The binder covers a surface of a Pseudomonadota endonuclease built around an exposed strand. A patch of aromatic side chains lies on one side of that strand, and a stretch rich in lysine and arginine lies nearby. Nothing here comes from a binding experiment: the structures and outcomes are all computed.

Target sequence: MTKVPAVYIMASRRNGTIYVGVTSDLPGRAWQHRDGIVQGFTKRYGCKLLVWFERHETMESAIMREKQIKAGNRKAKLALIEADNSTWRDLFEEIAQ

Starting minibinder, 64 residues: MEEEIFIINGNELAIIRDENIIEVGPPGRPFIMLLVPDPSITPESFFEENREDIEIMLEEELER

Computed backbone of the complex, before any changes:
Amino acid sequence: MTKVPAVYIMASRRNGTIYVGVTSDLPGRAWQHRDGIVQGFTKRYGCKLLVWFERHETMESAIMREKQIKAGNRKAKLALIEADNSTWRDLFEEIAQ
Amino acid sequence: MEEEIFIINGNELAIIRDENIIEVGPPGRPFIMLLVPDPSITPESFFEENREDIEIMLEEELER
Repeated sequence: MTKVPAVYIMASRRNGTIYVGVTSDLPGRAWQHRDGIVQGFTKRYGCKLLVWFERHETMESAIMREKQIKAGNRKAKLALIEADNSTWRDLFEEIAQ
Repeated sequence: MEEEIFIINGNELAIIRDENIIEVGPPGRPFIMLLVPDPSITPESFFEENREDIEIMLEEELER
């Protein structure tokens, strides 16, 4: 089973609620968000679309990137998403095997 | 723009409302930015309504 450390952004819809996270297993974590089994705000506010991600070789690298992204404002996060995903498509199929 | 800082187990948590967006997380590093169109919701009322979820997410953020 392939583990993929990554930093990622979930969204409820285009220009909606956004959540920045980090995981050691991007496909597993993204699936959990889609099924609504992740507790807390992302479930309550419907953050089920994987709209941006960045794979890393280590969790340490992914965590450093996550902190950098969180330090940016909302406009910066939207720019990350829209650089490669201007329509805010759910990217889950791109990371699933 | 409204901002409140909460102290949870000795750690700071910021909730900032700017128009329709509420940001929640450690000061300067929000872990979530919510679309909340209801203008009556303030940082304080949002914290009261969502206290448990906020505390869980803050704990997870601080562990890493």

In the starting model, the binder's fourth strand pairs with the target strand through backbone hydrogen bonds, from F31 to target V20 and from M33 to target I18. The binder's helix gathers around target F41. This design is the first lead, and each candidate is made from the current lead.

## Candidate 1: positions 21 and 35

With I21H + L35P, computed binding goes down. In the lead, I21 on the third strand rests against target R74, while L35 on the fourth touches target G16 and makes a backbone hydrogen bond to target T17. The candidate cannot be placed reliably. Proline lacks an amide hydrogen and may disrupt the strand, though the histidine could also contribute. The starting design stays.

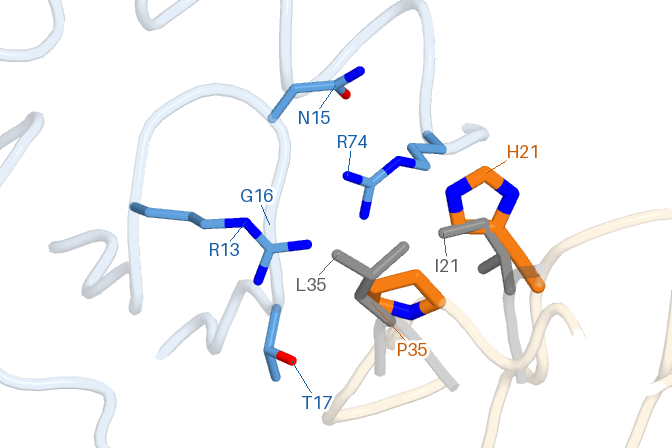
L35P and I21H, with old side chains in gray, new ones in orange, and target residues including G16, T17 and R74 in blue. Only one of the repeated predictions is pictured each time, with dashes for its possible hydrogen bonds; a bond that most other predictions lack is treated as absent in the text.

## Candidate 2: positions 34 and 50

L34H + N50D is predicted to be very damaging, and both changes are dropped. Strand residue L34 lies against target T17 and Y45, and helix residue N50 touches target F41 and hydrogen-bonds to target R44. The model gives no dependable arrangement after the changes. One possibility is that the more polar side chains suit this aromatic patch poorly.

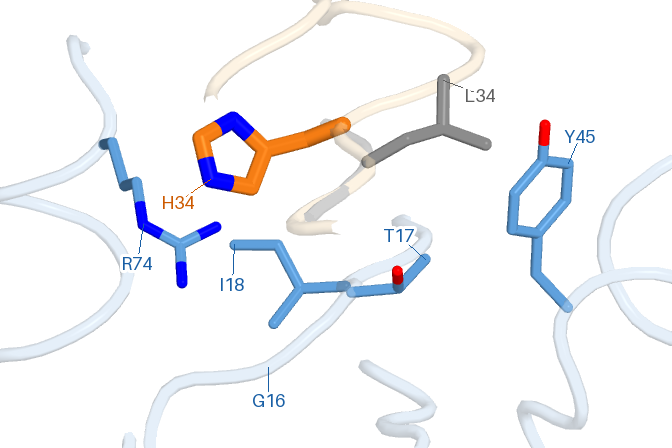
L34H, laid onto the earlier design's pose, with target T17, I18 and Y45.

## Candidate 3: positions 32 and 33

Predicted affinity increases with I32L + M33S, which becomes the current lead. On the pairing strand, I32 touches target T17, Y19 and F41, whereas L32 keeps only F41. S33 retains methionine's backbone pairing and packing with target I18, but trades packing against target R74 and K77 for hydrogen bonds to R74. A small polar residue plausibly suits this basic neighborhood, although the two changes are not tested apart.

Elsewhere, binder F31 gains contact with target Y19, and binder E60 forms a salt bridge with target R29. Binder L35 shifts from target G16 and T17 to R74, and binder E61 stops packing against target K70.

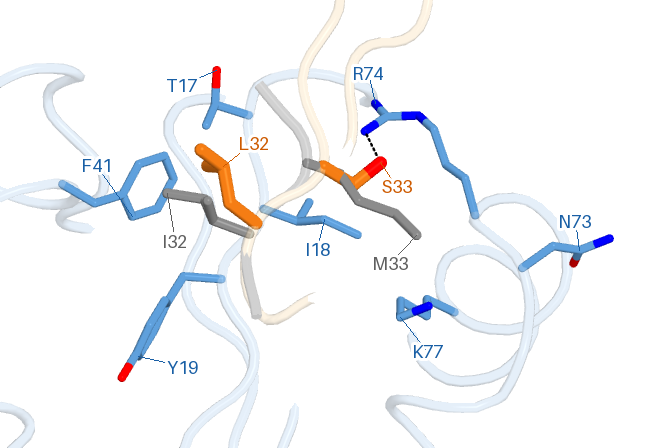
M33S and I32L with target T17, I18, Y19, F41, R74 and K77.

## Candidate 4: positions 31 and 34

The predicted effect of F31Y + L34R is negative, so the lead stands. Y31 keeps the phenylalanine's contacts with target Y19 and V20 and also reaches target K70. R34 stays against target Y45 but replaces packing against target T17 with a hydrogen bond. Other contacts appear along the strands, while the helix loses those from M57 to target Y19 and from E60 to target R29. These losses may outweigh the gains.

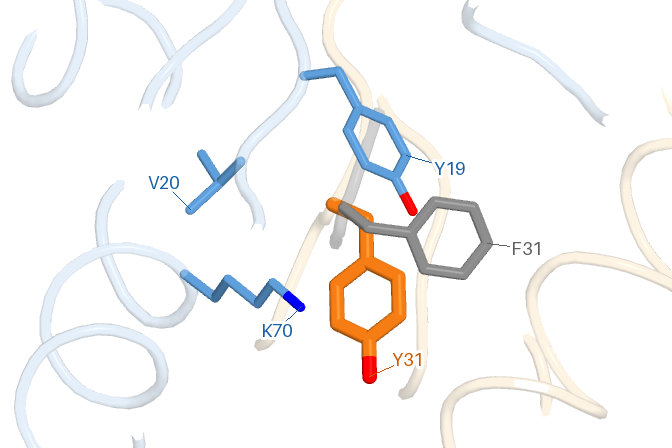
F31Y with target Y19, V20 and K70.

## Candidate 5: positions 29 and 50

R29S + N50H is predicted to be advantageous, and both changes carry forward. The binder's loop residue R29 lies against target K67 and K70, placing positive charges together; serine only grazes K70. On the helix, N50 contacts and hydrogen-bonds to target R44, whereas H50 sets its ring against target F41 and Y45. Relief of repulsion and better aromatic packing are both reasonable explanations.

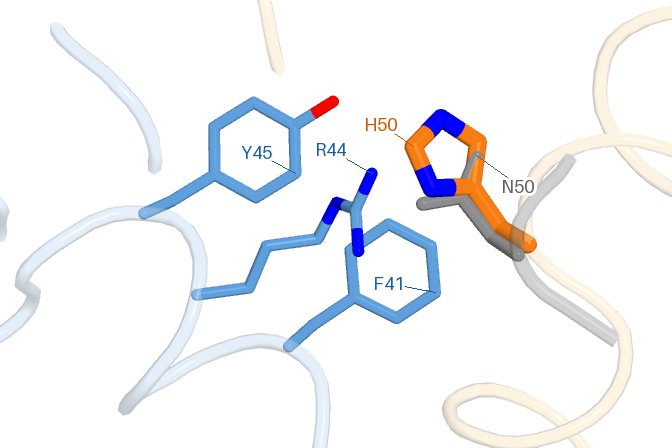
N50H with target F41, R44 and Y45.

## Candidate 6: positions 57 and 60

Computed binding goes up with M57Y + E60Q, making this the current lead. Both changes are on the helix. M57 touches target Y19, G40 and F41; tyrosine keeps the Y19 contact and adds a hydrogen bond to target K70. Q60 gives up the salt bridge to target R29 and makes only glancing contacts.

Binder E23 now packs against target N73 and R74, and binder F31 against target F41, while binder E61 loses its salt bridge to target K70. Tyrosine may fit because it offers both a ring and a polar tip, but its share of the gain is not isolated.

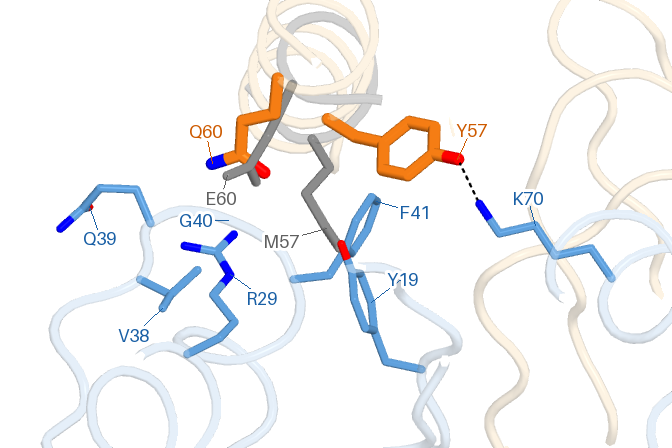
M57Y and E60Q with target Y19, R29, G40, F41 and K70.

## Candidate 7: positions 30 and 34

With P30Q + L34Y, predicted affinity decreases sharply, and the pair is set aside. Loop residue P30 only brushes target K70, G72 and K77, while L34 sits against target T17 and Y45. No reliable complex emerges. Tyrosine may be too bulky for the leucine's place, and removing proline may loosen the loop.

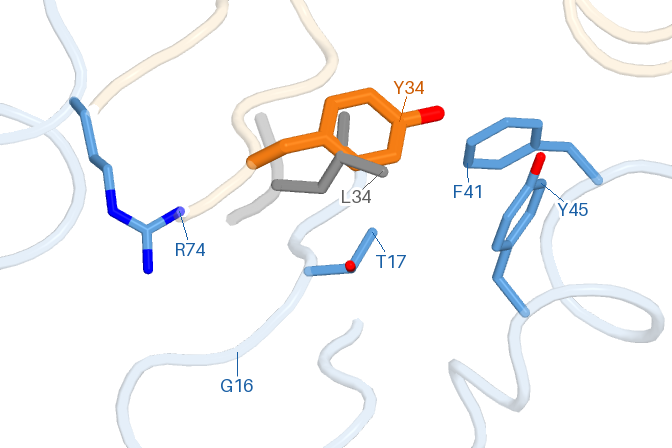
L34Y with target T17, F41 and Y45.

## Candidate 8: positions 33 and 35

S33R + L35I has a strongly negative predicted effect and is not kept. In the current lead, S33 pairs with target I18 and hydrogen-bonds to target R74, which binder L35 also touches. The new contacts are uncertain because the binder finds no convincing position. Arginine at 33 would probably bring bulk and like charge up against target R74.

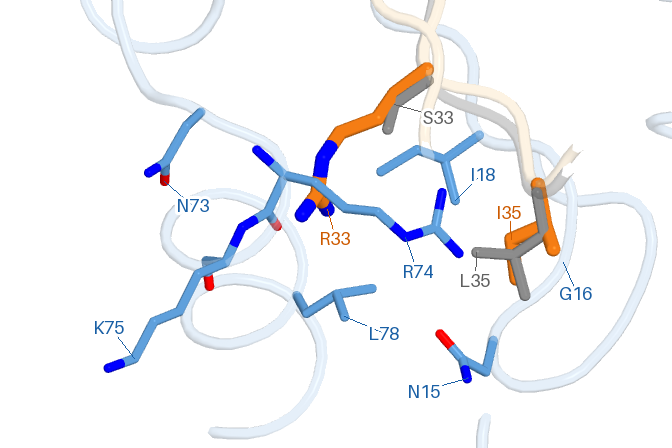
S33R and L35I, laid onto the earlier design's pose, with target G16, I18, N73 and R74.

## Candidate 9: positions 49 and 57

For E49T + Y57R, computed binding goes down steeply, leaving the lead unchanged. Helix residue E49 holds target R44 through a salt bridge and a backbone hydrogen bond, and Y57 links target Y19 and K70. The candidate has no trustworthy placement. Both changes make the binder more positive near basic target residues, a likely source of the penalty.

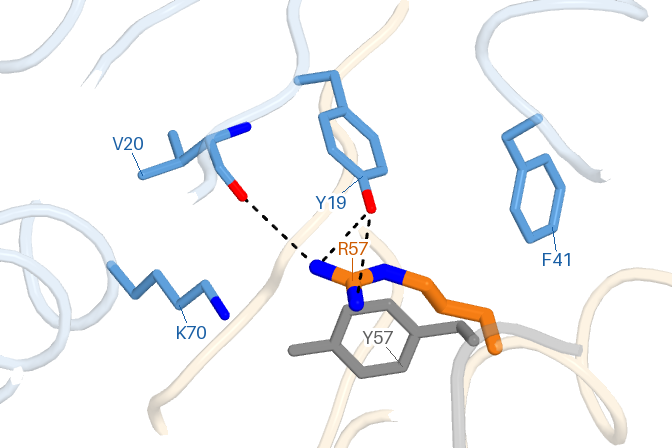
Y57R with target Y19, V20, F41 and K70.

## Candidate 10: positions 30 and 54

P30V + I54L is predicted to be damaging, and neither change is retained. Where proline hardly meets the target, V30 forms a backbone hydrogen bond with target K70. L54 touches target F41, as isoleucine does. However, binder E49 loses its backbone hydrogen bond to target R44, and binder I56 leaves target Q39 and G40, suggesting that the helix sits less well.

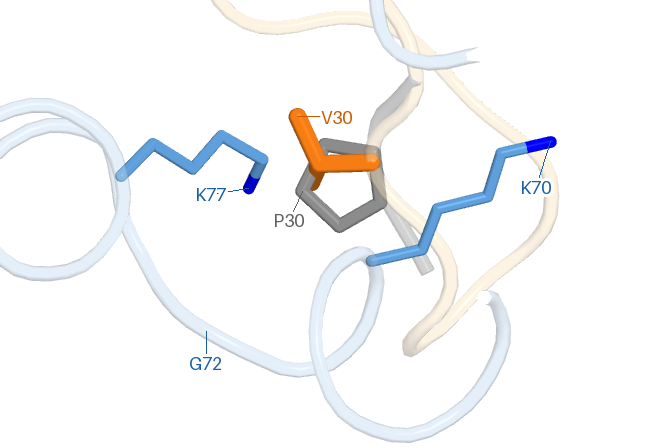
P30V with target K70, G72 and K77.

## Candidate 11: positions 46 and 61

Predicted affinity decreases greatly with F46M + E61W, so the current lead remains. On the helix, F46 rests against target F41, and E61 lies near the like-charged target E66. The candidate's binding mode is unresolved. Any relief from removing that repulsion may be outweighed by the lost aromatic contact or by tryptophan's bulk.

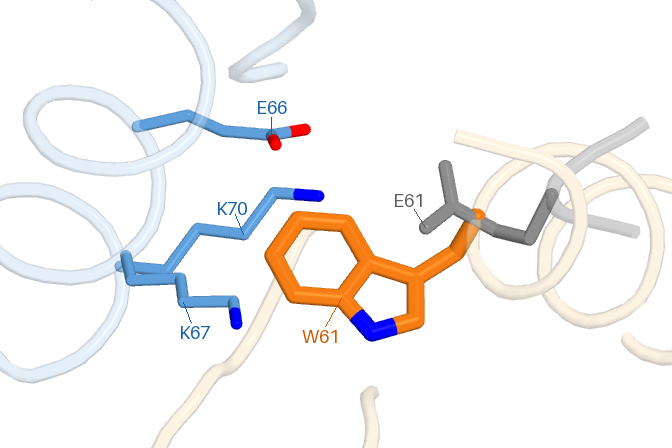
E61W, laid onto the earlier design's pose, with target E66, K67 and K70.

## Candidate 12: positions 23 and 57

The predicted effect of E23Y + Y57L is strongly negative, and the pair is discarded. On the third strand, Y23 reproduces glutamate's contacts with target N73 and R74. L57 touches target F41 in place of Y19 and K70. Binder E61 regains its salt bridge to target K70, but binder F31 loses target F41 and K70, and binder S33 loses its packing against target I18. The pattern points toward position 57 without proving it responsible.

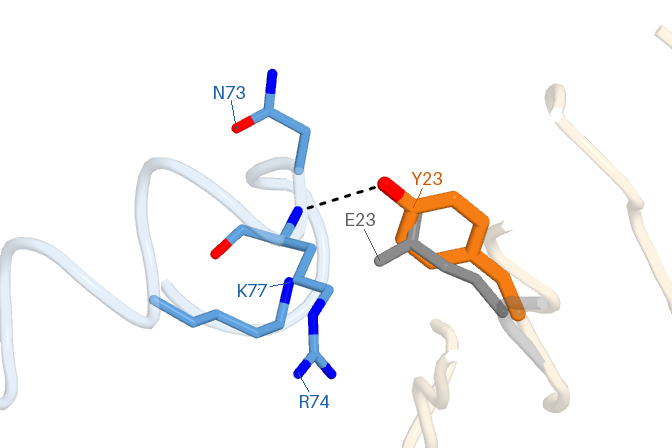
E23Y with target N73, R74 and K77.

## Candidate 13: positions 34 and 60

With L34R + Q60I, computed binding goes down and the lead holds. R34 touches and hydrogen-bonds to target T17 but lacks leucine's contact with target Y45. I60, like glutamine, scarcely reaches the target. Binder E61 recovers its salt bridge to target K70, while binder E23 loses packing against target N73 and R74, and binder E49 its backbone bond to target R44. As in candidate 4, arginine's hydrogen bond may be a poor exchange for leucine's fit.

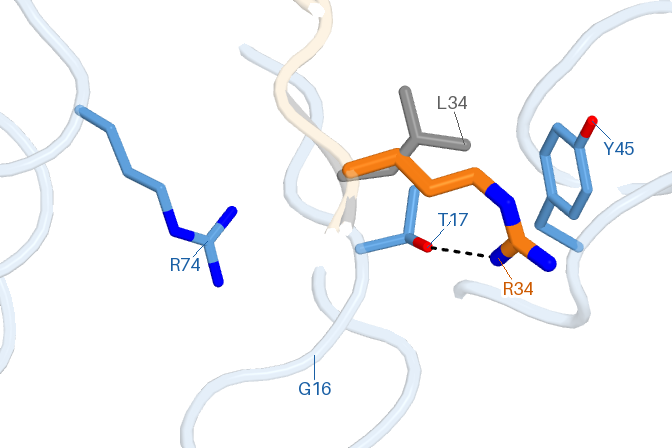
L34R with target G16, T17, Y45 and R74.

## Candidate 14: positions 23 and 33

E23Y + S33Q is predicted to be severely damaging and goes no further. Both original residues touch and hydrogen-bond to target R74, and the altered binder cannot be positioned with confidence. Since Y23 preserves its contacts in candidate 12, crowding by the longer glutamine is a plausible cause, though a cost from tyrosine remains possible.

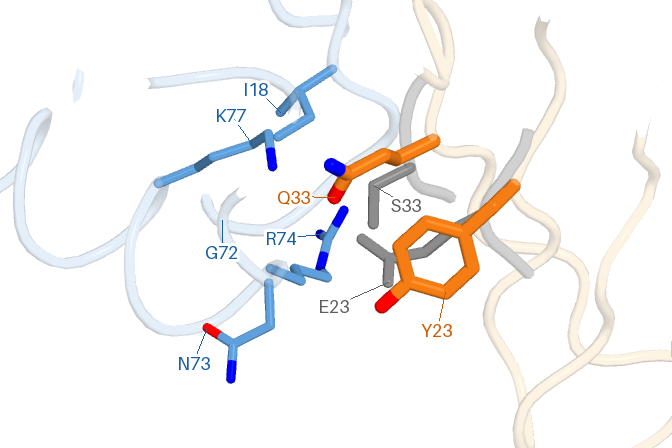
S33Q and E23Y with target I18, N73, R74 and K77.

## Candidate 15: positions 53 and 60

Predicted affinity decreases with D53S + Q60N, so neither is adopted. On the helix, S53 stays against target G40 and F41 but cannot make aspartate's salt bridge to target R44. N60 loses even glutamine's glancing contacts. A new hydrogen bond from binder H50 to target R44 apparently does not make up for the missing charge pair.

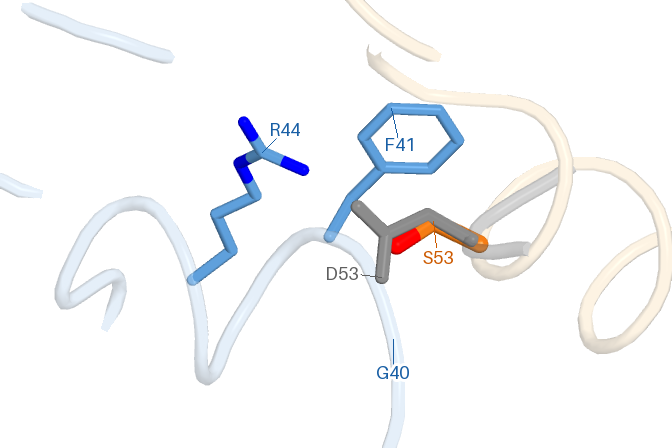
D53S with target G40, F41 and R44.

## Candidate 16: positions 35 and 57

With L35V + Y57M, computed binding goes down by a wide margin, and the lead is kept. V35 only skims target N15 and R74, where leucine packs against R74. M57 touches target Y19, G40 and F41 but lacks tyrosine's hydrogen bond to target K70. Binder E61 regains its salt bridge to that lysine, yet binder E23 loses its hold on target N73 and R74. A weaker grip around R74 may add to the cost of losing the tyrosine.

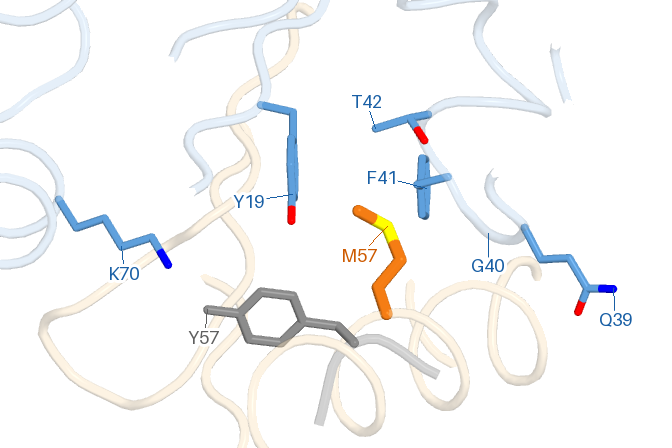
Y57M with target Y19, G40, F41 and K70.

## The resulting design

The best design is candidate 6, carrying R29S + I32L + M33S + N50H + M57Y + E60Q. Its computed binding is far better than that of the starting design, and its interface is modelled with confidence.

Final sequence: MEEEIFIINGNELAIIRDENIIEVGPPGSPFLSLLVPDPSITPESFFEEHREDIEIYLEQELER

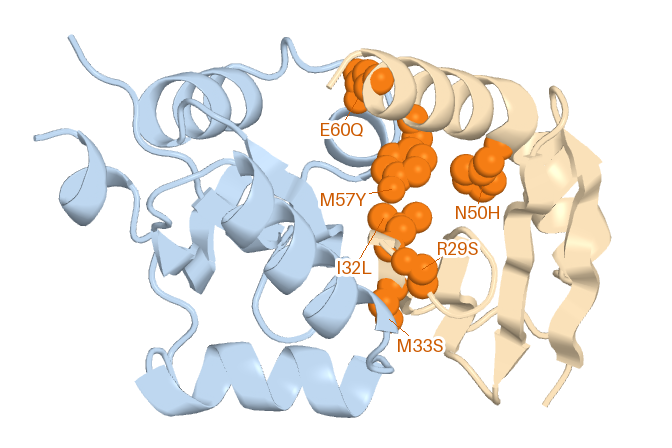
The whole final complex, with the target in pale blue, the binder in pale orange, and side chains that differ from the start as orange spheres.

## What this target wants

The predictions favor a strand that pairs with target I18 and V20. It carries phenylalanine at 31, leucines at 32, 34 and 35, and a small hydrogen-bonding serine at 33. Binder I21, E23, S33 and L35 together surround target R74.

On the helix, they favor F46, H50 and I54 around target F41, acidic residues at 49 and 53 facing target R44, and tyrosine at 57 spanning target Y19 and K70. Binder positions 29 and 60 contribute little direct contact and are neutral and polar in the best design.

Because every candidate pairs two changes, these single-position preferences are inferences. The predictions argue against long side chains at 33, replacing the leucines at 34 and 35 or the tyrosine at 57, removing the acids beside target R44, and placing positive charge near target K67, K70 or R74.